Designing a minibinder for an archaeal PIN domain-containing protein

A tryptophan, with a phenylalanine next to it in the chain, marks a mostly helical site on the target, a PIN domain-containing protein from Archaea. The site mixes nonpolar and charged side chains.

Target sequence: MTLTLRIAVDSSVIVKWFKKGEEFEEEALKFRDDVFSGSINAVISEWVYLEVVRGLVKIGLQENMIDRAYDTLKEAAYLGFIEVIPVSNLLDEAKKLEIRLRLYASDAVNLATALKNSINMLSEDRHLHRKSVGDYLVKRGLRVFRLKDLYKTR

Starting binder, 88 residues: DEEEEEKKKRKRKYLRIVLFELKSLLFDLYMDEDIDDDLFDKAFDLIDELFDLLDEIEDGGEEEDIEEAIERIRRKIRRYRREKEEEQ

Predicted complex (target, then binder):
Amino acid sequence: MTLTLRIAVDSSVIVKWFKKGEEFEEEALKFRDDVFSGSINAVISEWVYLEVVRGLVKIGLQENMIDRAYDTLKEAAYLGFIEVIPVSNLLDEAKKLEIRLRLYASDAVNLATALKNSINMLSEDRHLHRKSVGDYLVKRGLRVFRLKDLYKTR
Amino acid sequence: DEEEEEKKKRKRKYLRIVLFELKSLLFDLYMDEDIDDDLFDKAFDLIDELFDLLDEIEDGGEEEDIEEAIERIRRKIRRYRREKEEEQ
Repeated sequence: MTLTLRIAVDSSVIVKWFKKGEEFEEEALKFRDDVFSGSINAVISEWVYLEVVRGLVKIGLQENMIDRAYDTLKEAAYLGFIEVIPVSNLLDEAKKLEIRLRLYASDAVNLATALKNSINMLSEDRHLHRKSVGDYLVKRGLRVFRLKDLYKTR
Repeated sequence: DEEEEEKKKRKRKYLRIVLFELKSLLFDLYMDEDIDDDLFDKAFDLIDELFDLLDEIEDGGEEEDIEEAIERIRRKIRRYRREKEEEQ
């Protein structure tokens, strides 16, 4: 890919930047490198910050390490590597998605990031890979990718 | 003058990017267990101090405040070096 790709991302991918032993760890770090090089413009909902924090709590990282990971993400956004969409800007679309696709609120907010911006979604969350979600996006010319989908052809 | 100020802002942004890349590398090295907790903590803290210094410069801080921030960083480096020598 020689052109900048713009893609919505959720915490199921980003949390892998900060923890070892995860499935598709290598692909997630390659994605991170593509984001930090400017080859990919990652777009996240503001909610993703807290979801990453939750993921790191679950694996038992200490508070200071979680703080550092959180701050590093905020710095990445400040520097322009990651585009962050306020949750308040996503509420109407997220409500629609939650109703129509029976998604948890967090999944609806993250998927709304993709739909409001008319961009594809990258996620490892099985709930966003349901057929109903895929069908909904395909009708709008969009897809939900897994990490392997992005890098298998290489 | 306005062009010169814009050049300075671009240089500061570039330095922030380099410092961010260094933090990212430290995370990788730590997660791979290539560096221990102590080295990670000290290096990360020093990089954060450098970010704080850049914030002071960007906010138009007085030269005295910038010099104090520099001296604070230097004192930390001397302290970390002394701590390392005492472990030997």

All structures and binding effects here are predicted by computation, and none is measured. Each trial makes one or more swaps in the reference, the best binder so far.

1. What happens with R16->K and D32->L, both in the binder's first helix? The variant scores below the starting design, which stays the reference. One swap keeps a positive charge and the other trades an acid for a nonpolar side chain. Neither design can be placed reliably on the target, so contacts offer no explanation.

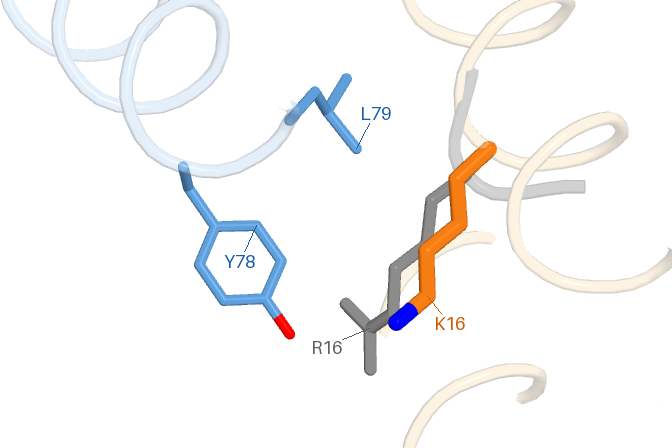
R16->K near target Y78 and L79, with the old side chain gray, the new one orange and target residues blue. Throughout, dashed lines are the polar contacts of just the one model drawn; the discussion ignores those that don't recur across predictions.

2. How do K13->Y and F27->Y, in the same helix, fare? They come out ahead in the prediction and enter the reference. The binder now takes up a defined position: Y13 rests on target L79 and hydrogen-bonds to its backbone, while Y27 lies against target F18 and T72. Tyrosine offers both a ring for packing and a polar tip, though either swap could be responsible.

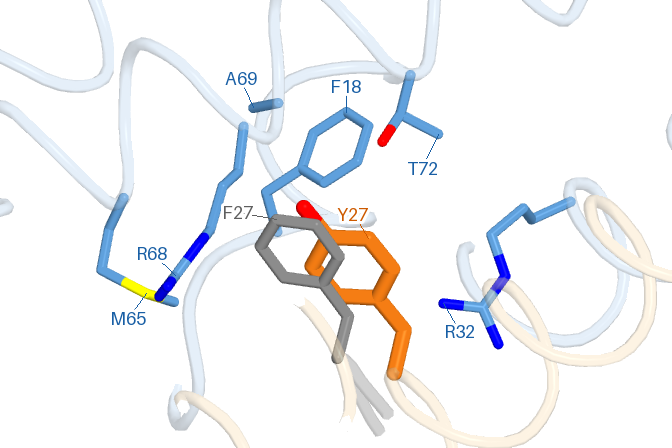
F27->Y with target F18, M65, A69 and T72.

3. What do R16->K and Y27->L do alongside F51->I in the second helix? The result is a predicted loss, and the reference stands. Binder R16 and F51 only graze target L79 and E75, respectively, whereas Y27 leans on target F18 and T72. The variant has no dependable placement. Removing the Y27 ring is a plausible cause, but it is not isolated here.

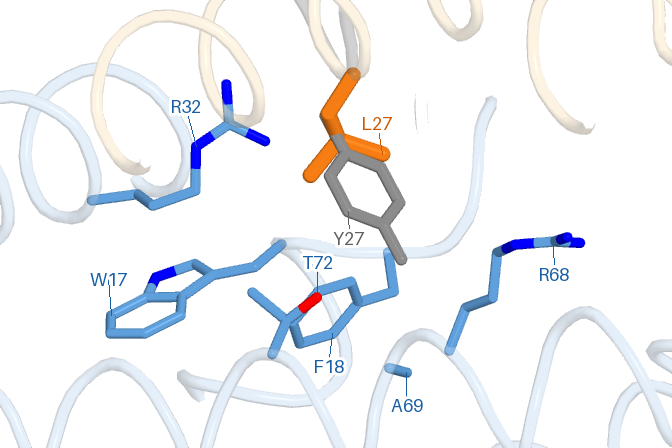
Y27->L with target W17, F18 and T72.

4. What follows from M31->F alone, in the first helix? A large predicted gain makes this the new reference. Methionine touches target F18, K19, K20 and L29, and phenylalanine keeps those neighbours while adding target W17. A broad, rigid ring probably fits this partly aromatic surface better than a flexible chain, even though binder Y30 loses its contact with target M65.

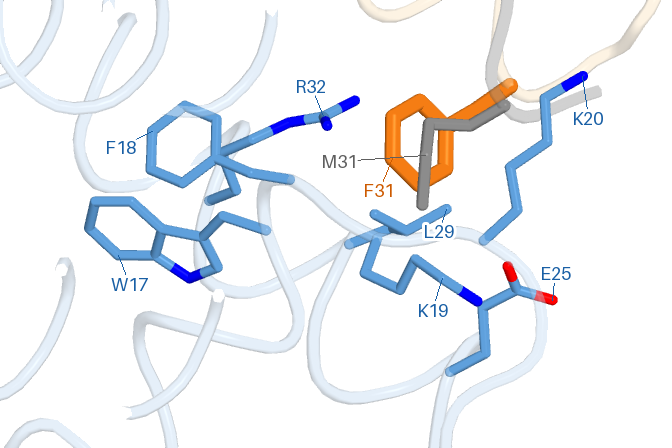
M31->F among target W17, F18, K19, K20 and L29.

5. How does the first helix take F20->L, D28->R and Y30->D? The set comes out behind and is dropped. Binder R28 forms a salt bridge with target D33, replacing that of D28 with target R32, and D30 gains one with target K20. Leucine at 20, however, keeps target A76, L79 and F81 while losing F36, T72 and E75. The lost packing may outweigh the better-matched charges.

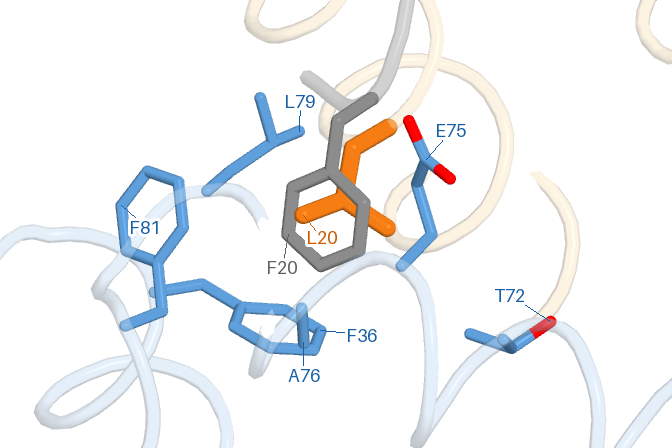
F20->L with target F36, T72, E75, A76, L79 and F81.

6. What about S24->F in the first helix, with D37->S and D41->N in the second? This design is superior by the score and becomes the reference. Serine at 24 meets only target F36, while phenylalanine also reaches W17, F18 and R32, perhaps filling space among the target's rings. Binder N41 replaces a salt bridge to target R68 with hydrogen bonds to N64 and R68, and S37 makes little contact. The binder also shifts, moving Y13 from target L79 to F81, so no single swap can be credited.

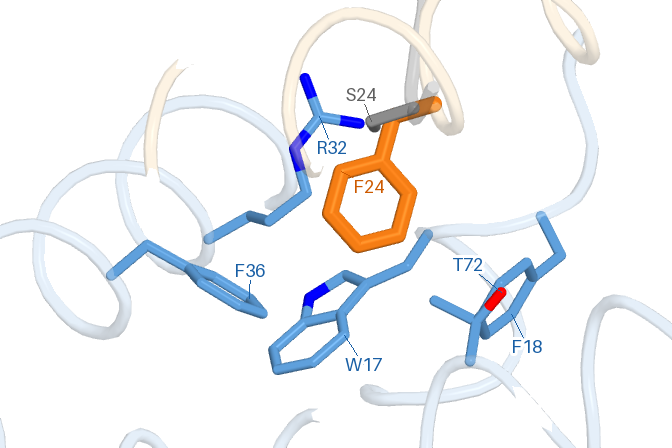
S24->F with target W17, F18, R32 and F36, the old binder overlaid on the new pose.

7. What comes of D28->Y, F40->W, N41->Q and Y80->I, spread over three helices? They are predicted to be advantageous, and all are carried forward. Where binder D28 touches only target K20, Y28 also covers E25 and L29 and hydrogen-bonds to the backbone of target K16. Binder W40 keeps target M65 and adds R68, Q41 retains only the hydrogen bond to target N64, and position 80 has no lasting contact either way. The larger rings are the likeliest contributors.

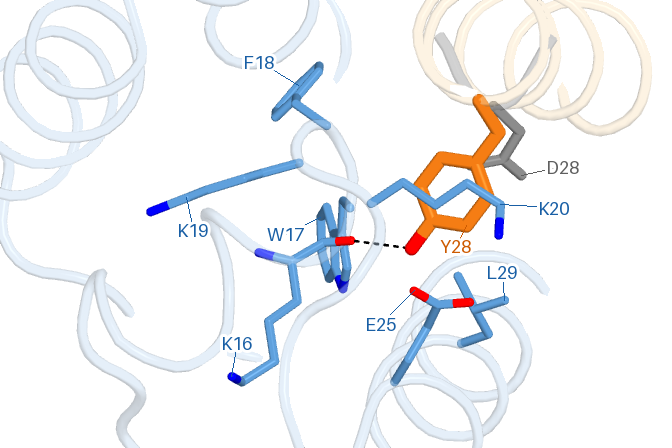
D28->Y with target K16, K20, E25 and L29.

8. What does the charge reversal K23->E do in the first helix? It scores far below the reference, so lysine stays. Binder K23 forms a salt bridge with target E75, whereas glutamate pairs with target R68. Binder I17 also loses target F36, and F24 loses target T72. An acid near target E75 may be repelled and unsettle nearby packing, which the new salt bridge apparently cannot offset.

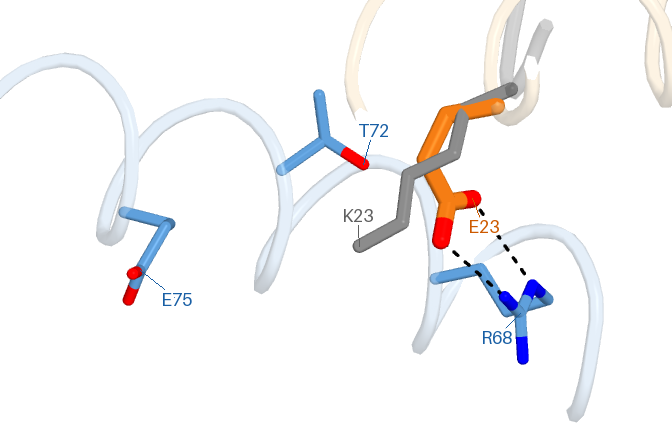
K23->E with target R68, T72 and E75.

9. How does F24->L compare? It is inferior by the score and is not kept. Leucine still meets target W17, F18 and R32 but no longer reaches F36 or T72, and binder R16 comes away from target L79. Nonpolar character alone seems insufficient, since the phenylalanine ring spans more of this surface.

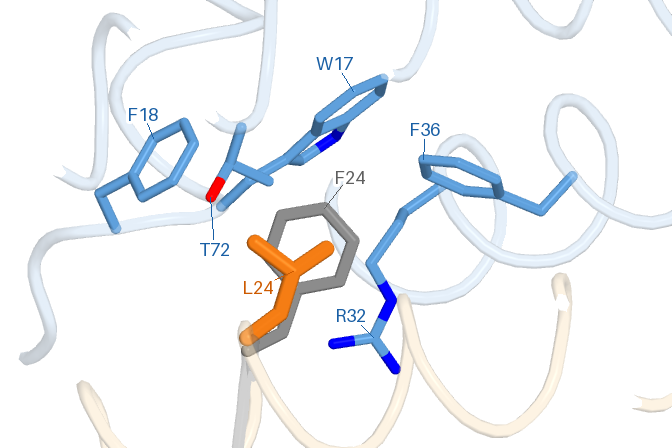
F24->L with target W17, F18, R32, F36 and T72.

10. What if F24->M and Y28->Q join F44->Q in the second helix? The predicted loss is large, and the reference is unchanged. Methionine keeps most of the ring's partners but loses target T72. Binder Q28 gives up the tyrosine's hydrogen bond and packing, merely brushing target E25, and Q44 only skims target R68, on which F44 rests. Trading rings for flexible chains probably thins the interface in several places at once.

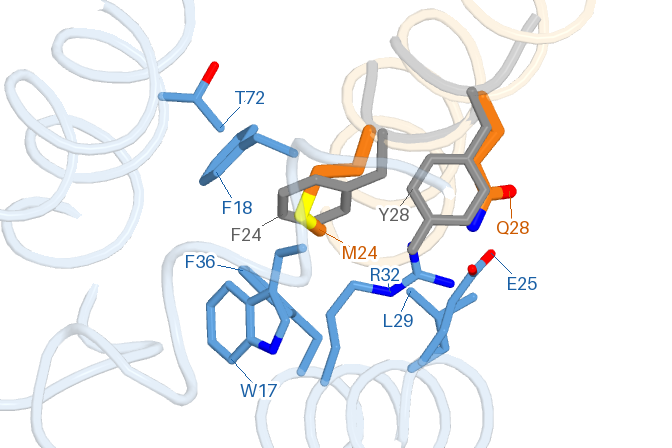
F24->M and Y28->Q with target W17, F18, E25, L29 and T72.

11. Where do Y13->W and Y28->L leave the design? It comes out behind in the prediction, and both tyrosines stay. Binder W13 keeps target F81 and adds S37 of the target. Leucine at 28 retains only target K20, losing E25, L29 and the hydrogen bond to the K16 backbone. As in trial 10, this suggests that position 28 benefits from tyrosine's reach and hydroxyl.

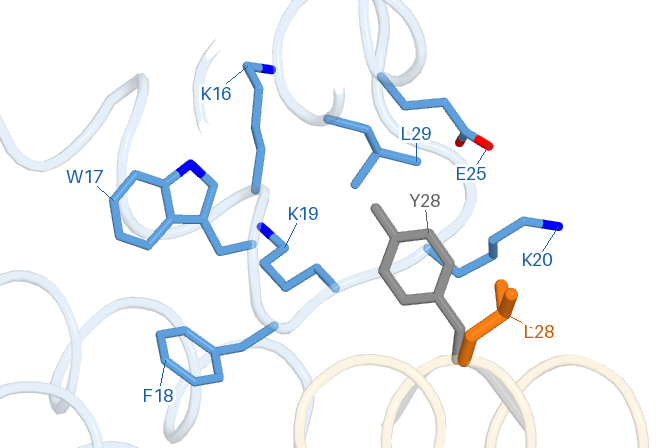
Y28->L with target K16, K20, E25 and L29.

12. What is the effect of R16->K, F24->D, Y27->M and F51->L together? They are predicted to be severely damaging and are discarded. The variant cannot be positioned with confidence. In the reference, F24 sits among target W17, F18 and F36, and Y27 lies against target F18, L61, M65 and A69. Burying an acid among aromatic rings is likely costly, though the other swaps may share the blame.

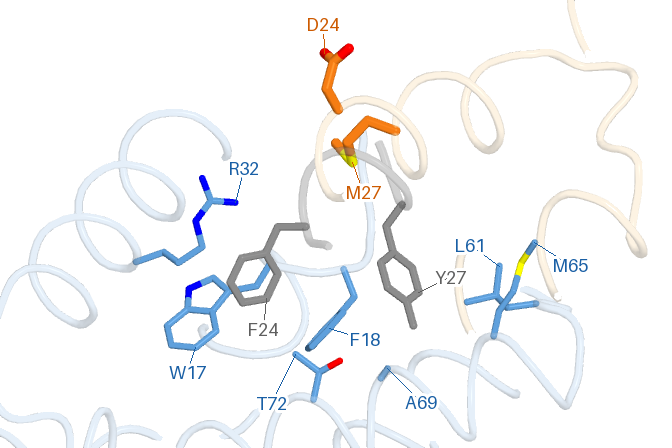
Y27->M and F24->D with target W17, F18, M65 and A69, the variant overlaid on the reference pose.

13. How do I17->M and Y27->R fare with D45->Y in the second helix? They fall far behind the reference, which is retained, and the variant has no reliable placement. The swaps replace binder I17 against target F36 and F81, put a charge in the largely nonpolar surroundings of Y27, and remove the salt bridge from D45 to target R68. Any of these could matter.

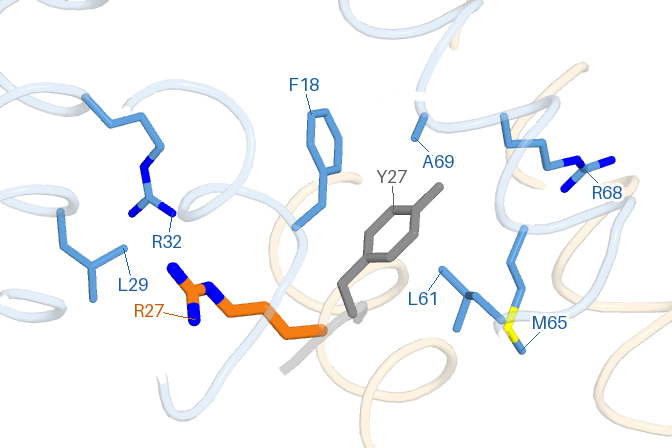
Y27->R with target F18, L61, M65 and A69, the variant overlaid on the reference pose.

14. What happens when Q41->D restores the starting residue? The score is about level, and the reference keeps glutamine. Both residues hydrogen-bond to target N64, and aspartate adds a salt bridge and a backbone hydrogen bond with target R68. The contacts do not explain the tie, though exposed polar pairs often add little because water competes for them.

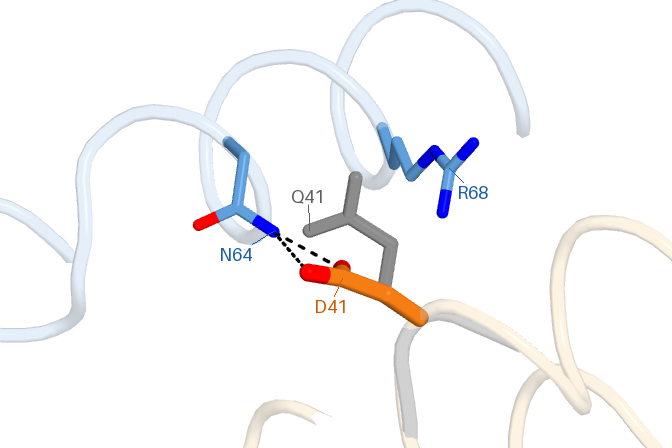
Q41->D with target N64 and R68.

15. What does R16->K do on its own? It is predicted to be tolerated, with essentially no change, and arginine stays. Binder R16 lies against target L79, while lysine only grazes it, so that contact seems minor. This hints that the accompanying swaps drive the losses in trials 1, 3 and 12, although the first two start from different references.

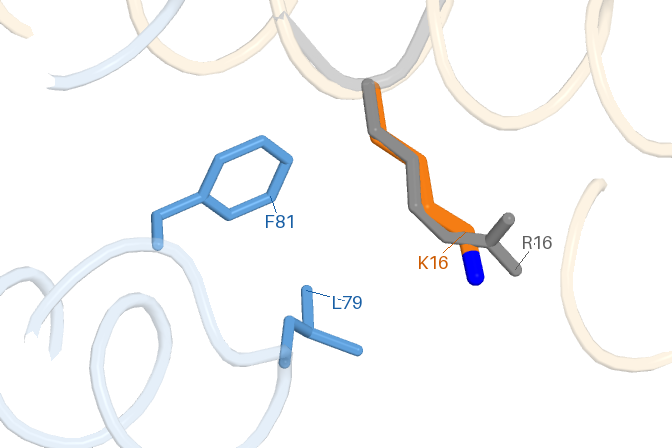
R16->K with target L79 and F81.

16. What about F20->S with F24->Y? The pair scores far below the reference and is rejected, with no trustworthy placement on the target. Serine is probably too small to replace a ring that covers target F36, T72, E75, A76, L79 and F81. Tyrosine may also push a hydroxyl among the target's aromatic residues, but the effects cannot be separated.

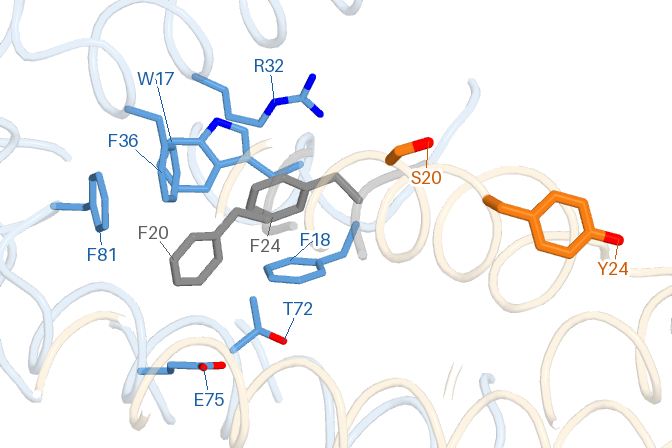
F20->S and F24->Y with target W17, F18, F36 and F81, the variant overlaid on the reference pose.

17. How does the first helix respond to I17->L, F20->I, E21->N and F24->Q? A large predicted loss leaves the reference in place. Removing binder E21 should ease repulsion from target D33, yet the variant's position becomes uncertain. Binder I17, F20 and F24 all touch target F36, and reshaping them together, with a polar residue at 24, probably breaks up that cluster.

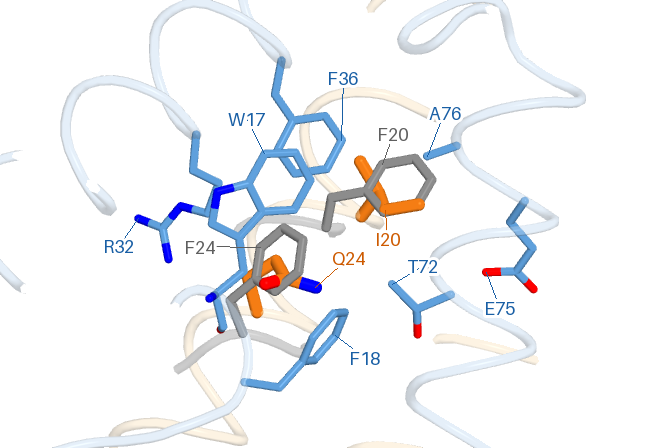
F20->I and F24->Q with target W17, F18, F36 and T72.

18. What does Y27->A do by itself? It comes out far behind in the prediction, so tyrosine stays. Binder Y27 nestles against target F18, L61, M65 and A69 and hydrogen-bonds to the backbone of M65 and A69. With only a methyl group there, the binder has no reliable placement, which points to this tyrosine as an anchor.

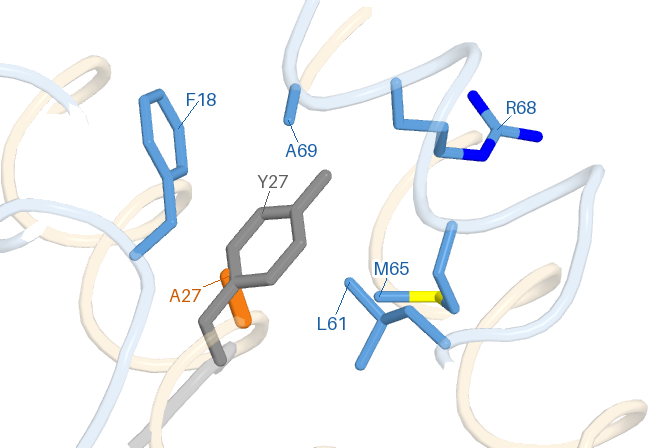
Y27->A with target F18, L61, M65 and A69.

The best design overall is the reference from trial 7, which scores far above the start and has a confidently predicted interface. It carries K13->Y, S24->F, F27->Y, D28->Y, M31->F, D37->S, F40->W, D41->Q and Y80->I.

Final sequence: DEEEEEKKKRKRYYLRIVLFELKFLLYYLYFDEDIDSDLWQKAFDLIDELFDLLDEIEDGGEEEDIEEAIERIRRKIRRIRREKEEEQ

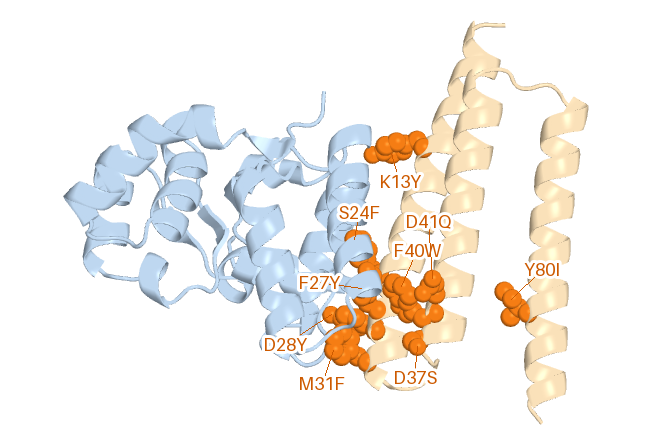
The whole final complex, target pale blue and binder pale orange, with side chains that differ from the start as orange spheres.

Against this target, the predictions favor an aromatic face on the binder's first helix. Single swaps support phenylalanine at 24 against target W17, F18 and F36, tyrosine at 27 by target M65 and A69, and phenylalanine at 31, which ends up against target K19, K20, I59 and L61. Combined swaps suggest phenylalanine at 20 by target F36 and F81, and tyrosine at 28 reaching the backbone of target K16. Lysine at 23 is favored opposite target E75. In the second helix, W40, F44 and D45 meet target R68, though none is tested alone.

There is room for arginine or lysine at binder position 16, and for glutamine or aspartate at 41. The predictions disfavor an acid at 23 and smaller or charged replacements for the central rings, and they show no clear reward for extra salt bridges.